Side-chain replacements in a minibinder against ribonucleoside-diphosphate reductase

The target is ribonucleoside-diphosphate reductase from Hyphomicrobiales.

Target sequence: MSRERLPNCRPCETIDVVHGGIVYTAGIGRYDDGRIAEVFLNAAKSGTAVQAIAHDSAVLISFALQYGAPVEAMRAALARDADGAATGPVGALLDLLAEGDR

Starting binder sequence: HRKRRIRPENWAANSPKVAAEKLQEFLDENGYDVDLSALEIQEDDDHRAVLARLRKAVGGILRGLELEPVSADPDDGKPTYLLMIEYEEEEQ

Predicted starting complex, target first:
Amino acid sequence: MSRERLPNCRPCETIDVVHGGIVYTAGIGRYDDGRIAEVFLNAAKSGTAVQAIAHDSAVLISFALQYGAPVEAMRAALARDADGAATGPVGALLDLLAEGDR
Amino acid sequence: HRKRRIRPENWAANSPKVAAEKLQEFLDENGYDVDLSALEIQEDDDHRAVLARLRKAVGGILRGLELEPVSADPDDGKPTYLLMIEYEEEEQ
Repeated sequence: MSRERLPNCRPCETIDVVHGGIVYTAGIGRYDDGRIAEVFLNAAKSGTAVQAIAHDSAVLISFALQYGAPVEAMRAALARDADGAATGPVGALLDLLAEGDR
Repeated sequence: HRKRRIRPENWAANSPKVAAEKLQEFLDENGYDVDLSALEIQEDDDHRAVLARLRKAVGGILRGLELEPVSADPDDGKPTYLLMIEYEEEEQ
């Protein structure tokens, strides 16, 4: 199994993800065939625990995507509250990607 | 006056040098007369210093210009950078 890489420079769509009163900037990269291939997730301030967790989570998701993990499989594994809503920004991001497939 | 809109354009780049090269390509393709090669940006330059120099060279041509690390490559540990611009474009 080998990593399906992206080019050294590639387009990136950005969207805002709001969760728990915090605004994250998400970046989304795709292969030429349109499949989601990488995500970025940043909170407003560098050096915070929120930013570190968001950053590392996005790196791990991108790594998994490039090894062929389906978005839906990752999404299904993440924690939900009693109402079925995502408990964190990663689940919120994956919910948006699954709804729009963008 | 003709209608104008602010457009975002964003790229992920594997080094600040790659990002600067992409910005030059964008400027060339869109008719802006700016030469970034004079900055001699190197692959291992600090992204904060690169951003400051790009902003100075671009001046007011762009409404926004950011360069920030957003990821790390799991194979070699090198950062990925998000190059983000906002620019003004006339609507058809």

All structures and effects on binding described here are computed, and none has been tested by experiment.

The variant with N to I at position 10 and S to F at position 71 is predicted to lose affinity for the target. In the binder's first strand, I10 keeps the backbone hydrogen bond to target C12, but its hydrocarbon side chain cannot make the hydrogen bond that N10 offers target T14. In the second strand, F71 leaves target F40 and reaches R3, V59 and F63, while binder P74 loses touch with R3. Either the missing polar contact or the rearrangement could be responsible. The starting binder remains the working design.

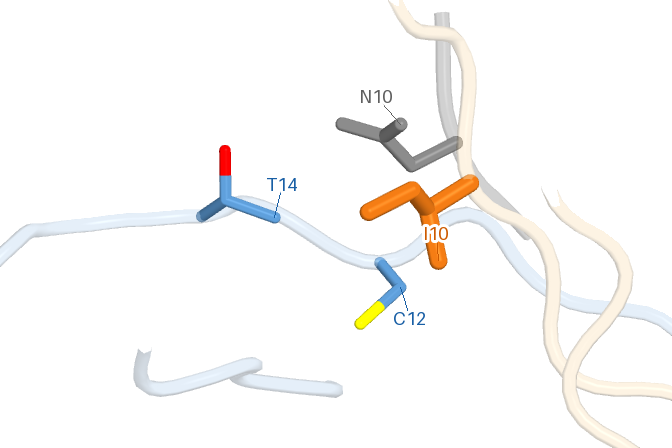
N to I at position 10 beside target C12 and T14, with the old side chain gray, the new one orange and the target's residues blue. Only one of the repeated predictions is pictured each time, with dashes for its possible hydrogen bonds; only those that persist from model to model count as bonds in the text.

Assuming the binder acquires A to P at position 12 and L to N at position 82, the modeled complex is much less stable. A12 lies against target R10 and F40 and pairs with the R10 backbone. Proline keeps a backbone hydrogen bond there, but it lacks an amide hydrogen and generally suits a paired strand poorly. In the third strand, polar N82 gives up the leucine's contact with target C12. Both replacements may contribute, and neither is kept.

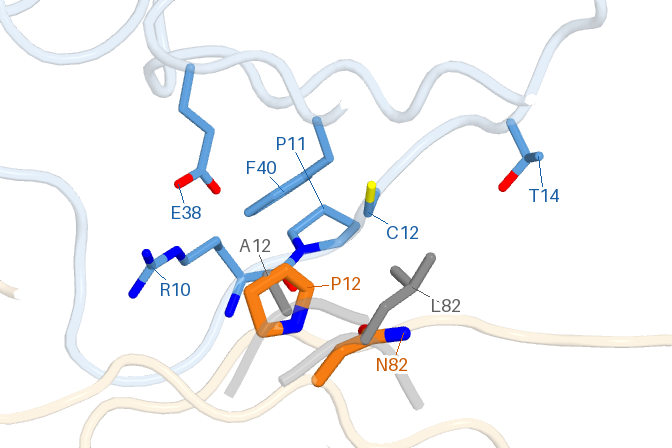
A to P at position 12 and L to N at position 82, with target R10, C12 and F40.

The predicted outcome of A to Y at position 12 and N to R at position 14 is a large loss of binding. This variant cannot be placed reliably on the target, so its contacts are unknown. Tyrosine may be too large for the alanine's place beside target R10 and F40, and arginine would bring a positive charge to where loop residue N14 hydrogen-bonds to target N8 and R10. The working design stands.

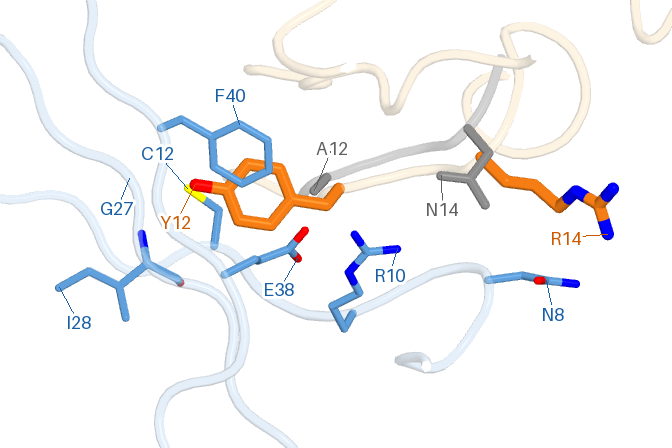
A to Y at position 12 and N to R at position 14, with target N8, R10 and F40.

The variant with A to V at position 13 and P to L at position 74 is expected to gain affinity. In the first strand, A13 only grazes target N8 and C9, whereas valine, a good strand former, rests against C9. In the loop after the second strand, L74 keeps the proline's contacts with target R3 and F63 and also reaches S62. Fuller packing at either site could explain the gain. This variant becomes the working design.

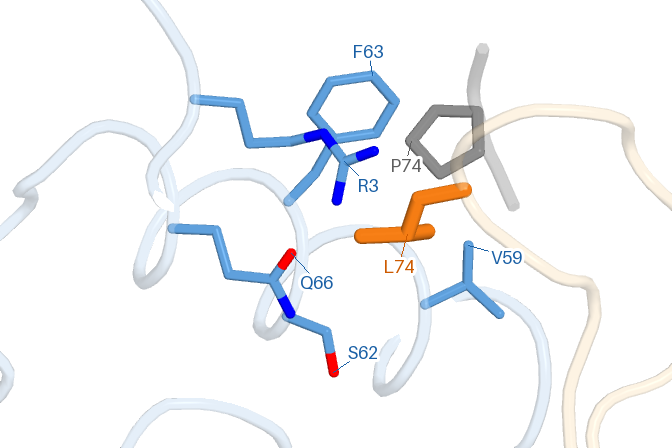
P to L at position 74, with target R3, S62 and F63.

With N to S at position 14 and V to F at position 70, the complex is predicted to be less stable. S14 preserves the backbone pairing with target N8 but loses the other hydrogen bonds to N8 and R10, probably because it is too short. In the second strand, F70 touches target G27, F40 and N42 but forfeits the valine's backbone hydrogen bond to N42. The added surface apparently does not make up for the lost bonds, and both replacements are dropped.

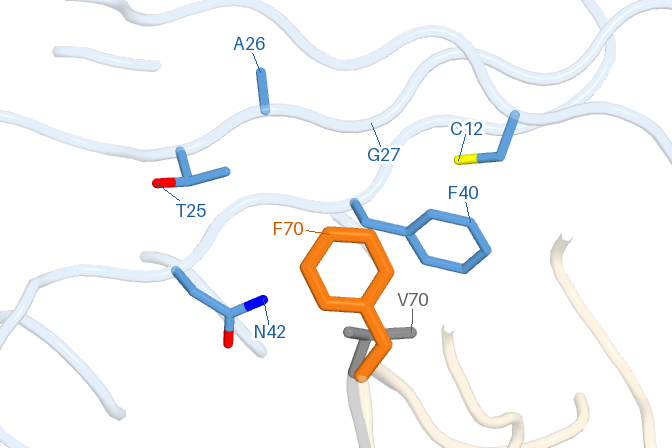
V to F at position 70, with target G27, F40 and N42.

The computed outcome of V to A at position 13 and L to I at position 74 is a loss of binding. Alanine withdraws from target C9. Isoleucine still meets target R3 and F63 but misses S62. It has the same size as leucine and branches closer to the backbone, so shape may matter in this loop, although the two replacements are not separated here. V13 and L74 stay.

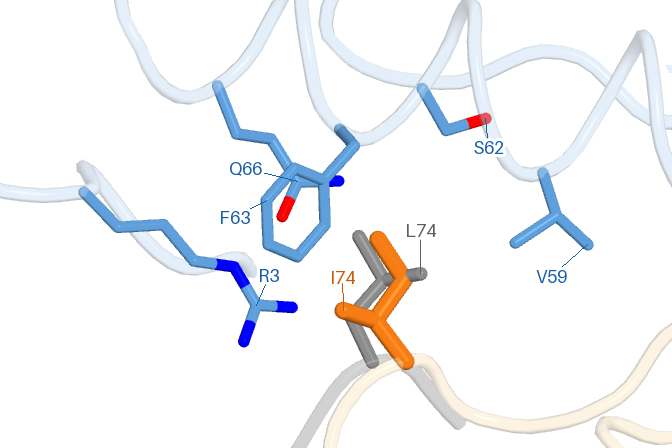
L to I at position 74, with target R3, S62 and F63.

The variant with K to M at position 22 and L to F at position 74 is predicted to lose affinity. In the binder's first helix, methionine lies against target C9 just as lysine does. The flat ring of F74 contacts target R3 and F63 but, like isoleucine, misses S62. This again suggests that leucine fits the site better, though removing the charge at position 22 could also count. Neither replacement is adopted.

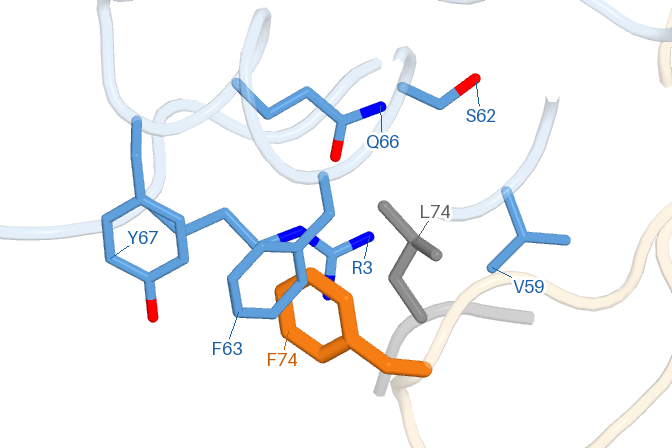
L to F at position 74, with target R3, S62 and F63.

Assuming the binder acquires V to A at position 13 and N to D at position 14, the modeled complex is less stable. Contact with target C9 fades at position 13. D14 keeps the backbone pairing with target N8 and forms a salt bridge with R10, in place of the asparagine's other hydrogen bonds to these residues. Aspartate lacks the amide that lets asparagine both donate and accept hydrogen bonds, and the charge pair may be a poor exchange. The working design is unchanged.

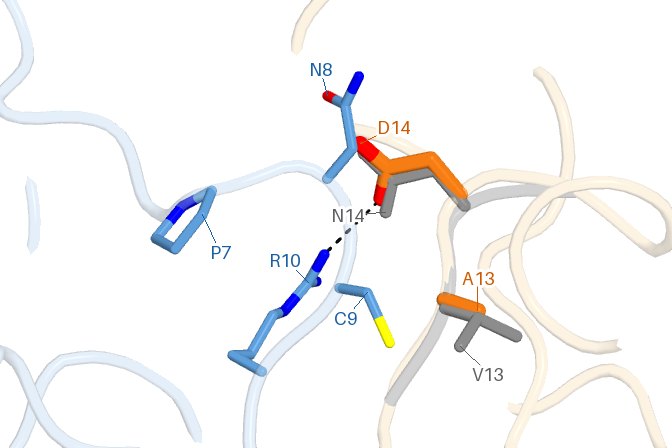
N to D at position 14 and V to A at position 13, with target N8, C9 and R10.

The predicted outcome of T to I at position 80 is a gain in binding. Both side chains lie against target F40 from the binder's third strand, and both have the branched shape that strands favor. Isoleucine replaces the hydroxyl with hydrocarbon, which probably makes a better partner for the aromatic ring. Binder D75 loses some packing against target R5, but this single replacement is favorable overall, and I80 joins the working design.

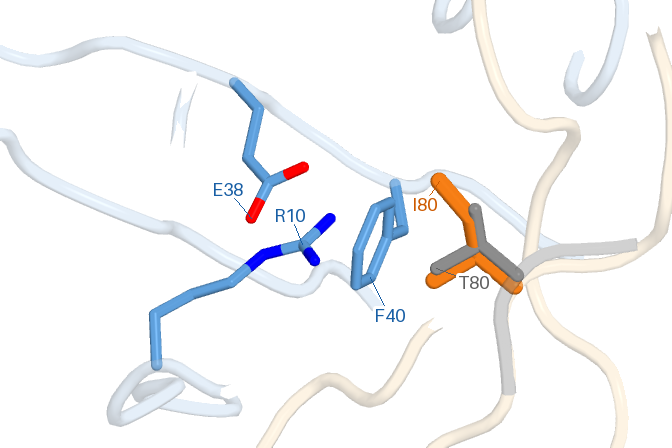
T to I at position 80, with target R10, E38 and F40.

The variant with V to A at position 13 and K to Q at position 22 is expected to keep the affinity of the working design. A13 again makes only glancing contact with target N8 and C9, while glutamine takes over the lysine's contact with C9. Either both replacements matter little, or a benefit from one offsets a cost from the other. The pair is not carried forward.

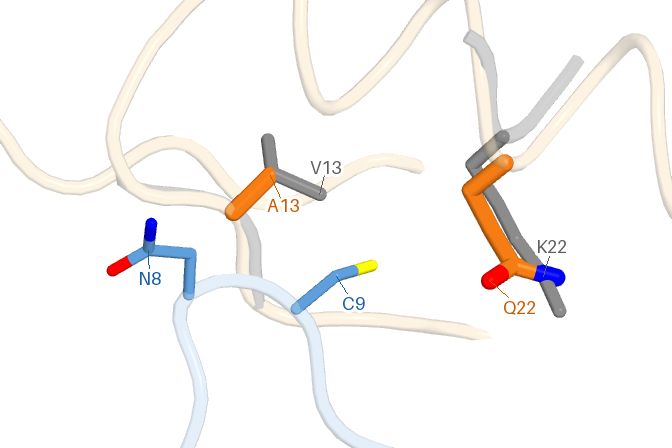
V to A at position 13 and K to Q at position 22, with target N8 and C9.

With K to Q at position 22 and S to G at position 71, the complex is predicted to be more stable. Q22 maintains the contact with target C9. S71 rests against target F40, whereas glycine only brushes F40 and H55, so the contacts do not explain the gain. Glycine might let the strand settle more comfortably, or neutral glutamine might suit an arginine-rich part of the target better than lysine. Both replacements enter the working design.

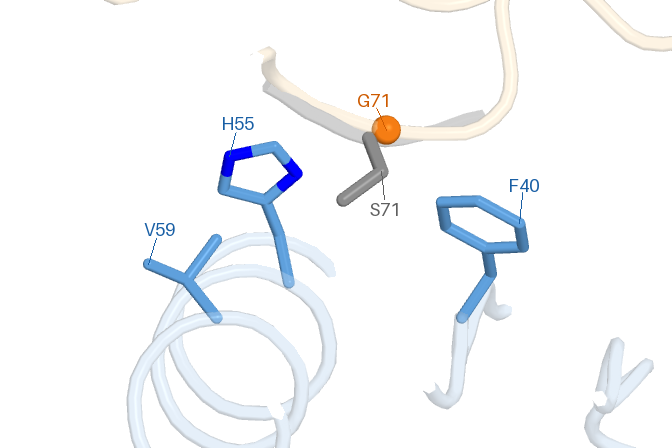
S to G at position 71, with target F40, H55 and V59.

The computed outcome of A to E at position 12 and L to G at position 74 is a large loss of binding. E12 forms a salt bridge with target R10 but also sits close to the negative charge of target E38. G74 removes most of the packing against target R3, S62 and F63, and binder I80 loses target F40. Charge repulsion and lost packing plausibly outweigh the added salt bridges, including those from binder D73 to target R3 and R5. The variant is set aside.

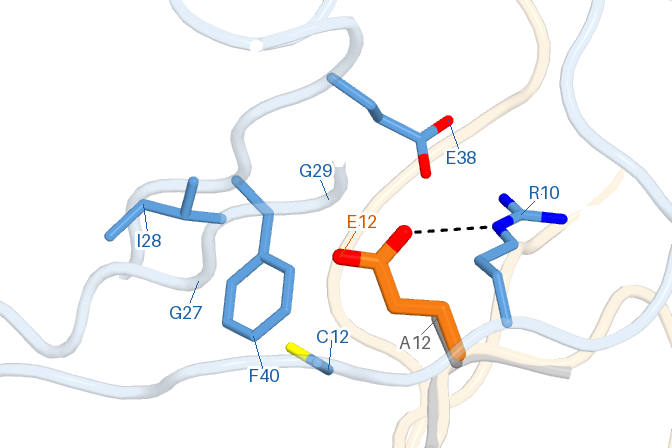
A to E at position 12, with target R10, E38 and F40.

The variant with D to A at position 75 is predicted to lose much of its affinity. From the loop beside L74, the aspartate forms salt bridges with target R3 and R5. Alanine is short and uncharged and scarcely reaches either arginine. Since nothing else is replaced, the loss can be assigned to this position, most likely to the missing charge pairing. D75 is retained.

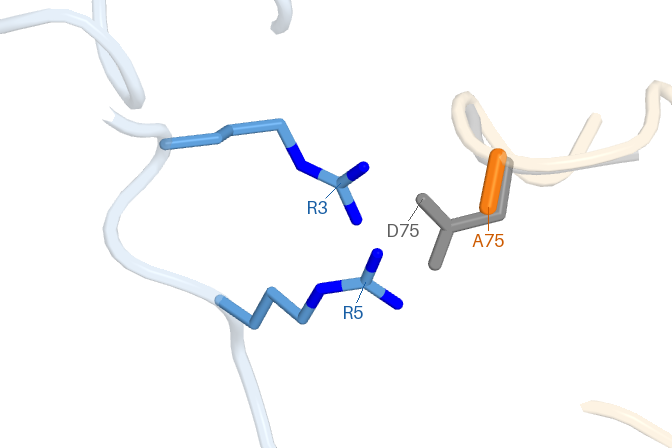
D to A at position 75, with target R3 and R5.

Assuming the binder acquires W to F at position 11 and A to M at position 12, the modeled complex is much less stable. F11 keeps the tryptophan's contacts with target C9 and R10 and adds P11. M12 extends to target C12, I28 and E38, but binder V70 loses its hydrogen bond to target N42 and binder I80 loses target F40. The long methionine may wedge the neighboring strands away, although the smaller ring at position 11 could share the cost. W11 and A12 stay.

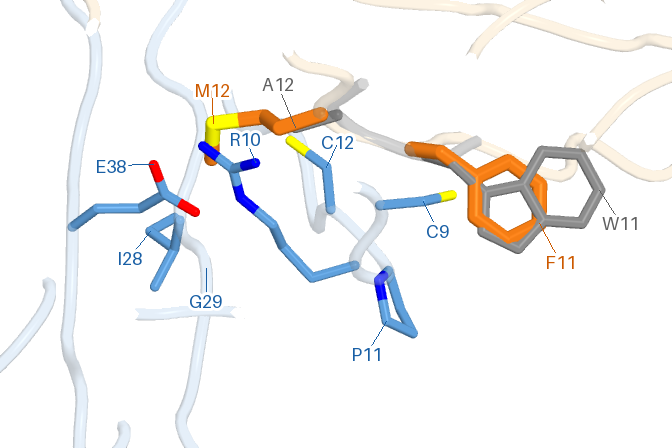
A to M at position 12 and W to F at position 11, with target C9, R10, I28 and E38.

The predicted outcome of V to A at position 13 and V to I at position 18 is no real change in binding. In the first helix, I18 covers target N8 and C9 as valine does, while A13 retreats from C9. The larger neighbor may compensate for the alanine, or the V13 contact may simply be worth little. The working design keeps both valines.

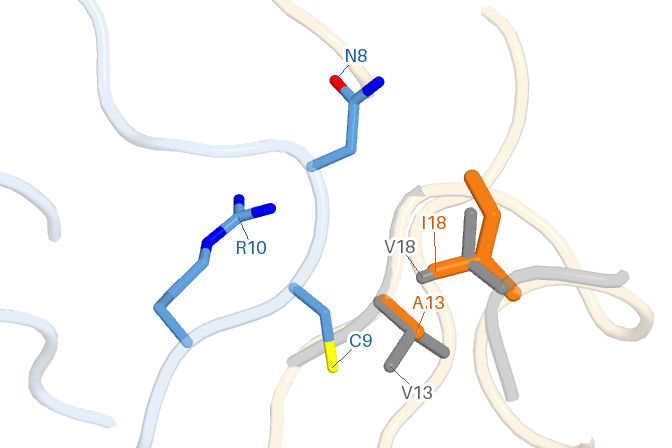
V to I at position 18 and V to A at position 13, with target N8 and C9.

The variant with Q to N at position 22 and A to I at position 72 is expected to keep about the same affinity. The shorter N22 still reaches target C9. In the second strand, I72 settles against H55 and V59 on a target helix that alanine hardly touches. A new hydrophobic contact therefore need not bring a net benefit, and neither replacement is kept.

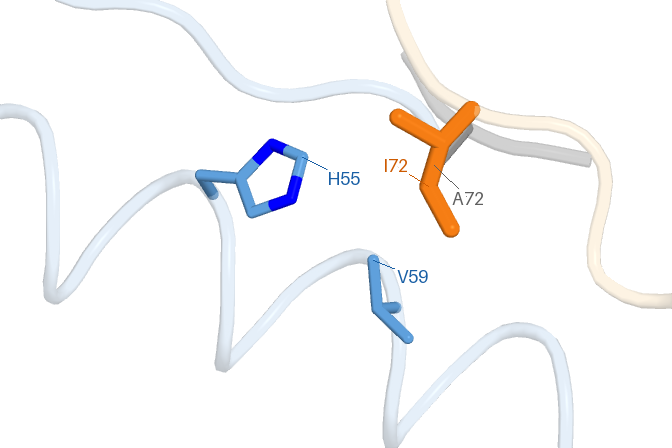
A to I at position 72, with target H55 and V59.

With V to I at position 13, the complex is predicted to be less stable. Both residues contact target C9, so the contacts alone do not account for the loss. Isoleucine's extra carbon may crowd a space shared with binder V18 and Q22, which would fit the tolerance of alanine here in some variants. V13 remains.

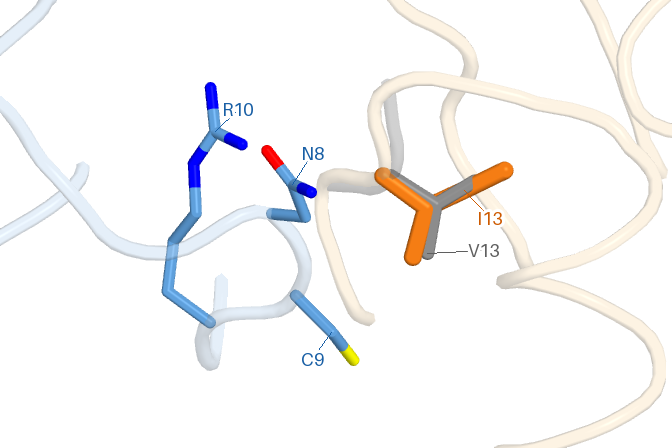
V to I at position 13, with target N8, C9 and R10.

The computed outcome of V to N at position 70 and A to T at position 72 is a loss of binding. N70 still touches target F40 and hydrogen-bonds to N42, though the valine's backbone bond is gone. T72 adds a hydrogen bond to target H55. Polar groups must shed water to enter an interface, and these bonds may not repay that cost, particularly beside the nonpolar F40 ring. The working design is unchanged.

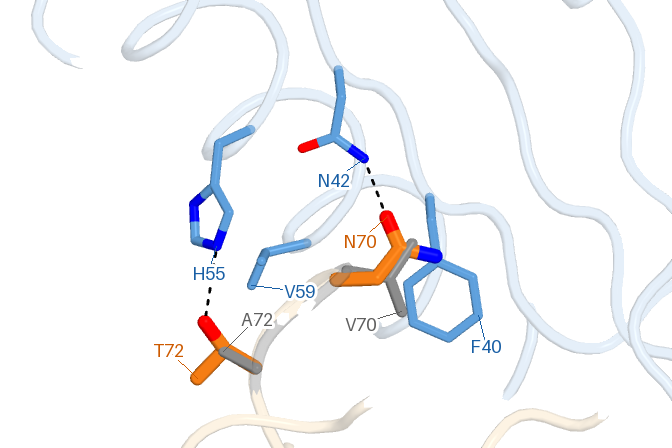
V to N at position 70 and A to T at position 72, with target F40, N42 and H55.

The variant with V to I at position 18 and E to D at position 43 is predicted to keep the affinity of the working design. I18 again reproduces the valine's contacts with target N8 and C9, and neither acid at loop position 43 engages the target consistently. Binder N14 loses a hydrogen bond to target N8 without an evident penalty. These conservative replacements are not adopted.

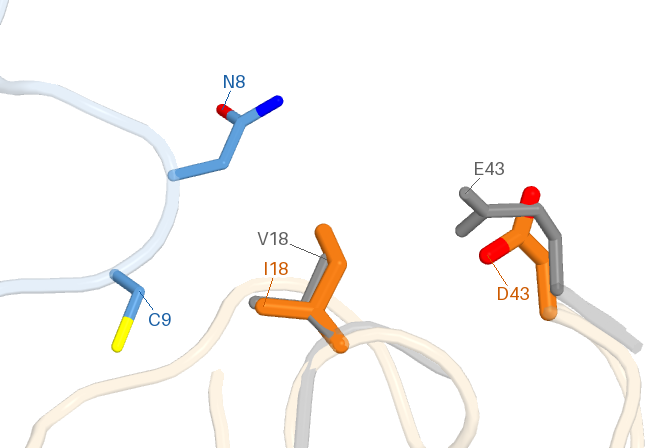
V to I at position 18 and E to D at position 43, with target N8 and C9.

The best design overall carries A to V at position 13, K to Q at position 22, S to G at position 71, P to L at position 74 and T to I at position 80. It is predicted to bind far better than the starting binder, and its interface is modeled with confidence.

Final binder sequence: HRKRRIRPENWAVNSPKVAAEQLQEFLDENGYDVDLSALEIQEDDDHRAVLARLRKAVGGILRGLELEPVGADLDDGKPIYLLMIEYEEEEQ

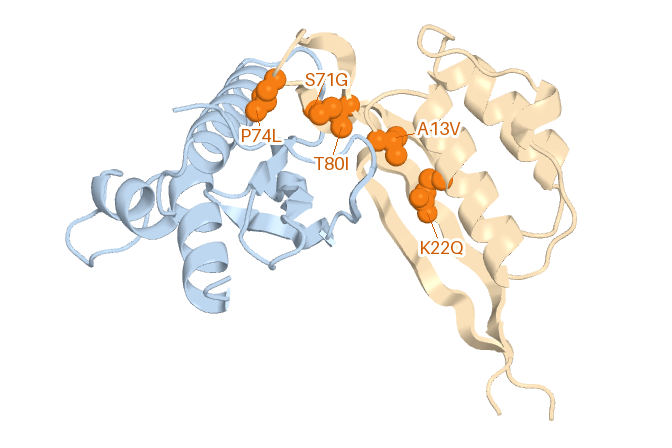
The final complex, with the target pale blue, the binder pale orange and the side chains that differ from the start as orange spheres.

Against this target, the predictions favor a binder strand whose positions 10, 12 and 14 pair with the backbone of target C12, R10 and N8. They favor small alanine at position 12 and asparagine at position 14. Binder W11, V13, V18 and Q22 surround target C9, with some latitude at positions 18 and 22 but none apparent for a side chain larger than valine at position 13. Target F40 is best served by aliphatic partners, V70 and especially I80, while binder L82 covers target C12 and glycine is accommodated at position 71. In the loop, the predictions favor leucine at position 74, against target R3, S62 and F63, and a negative charge at position 75, facing R3 and R5.

The clearest changes to avoid are removing that charge and enlarging V13. Evidence from paired replacements also argues against proline, bulk or an acid at position 12, a large ring or polar side chain at position 70, and extra contacts obtained at the expense of existing hydrogen bonds.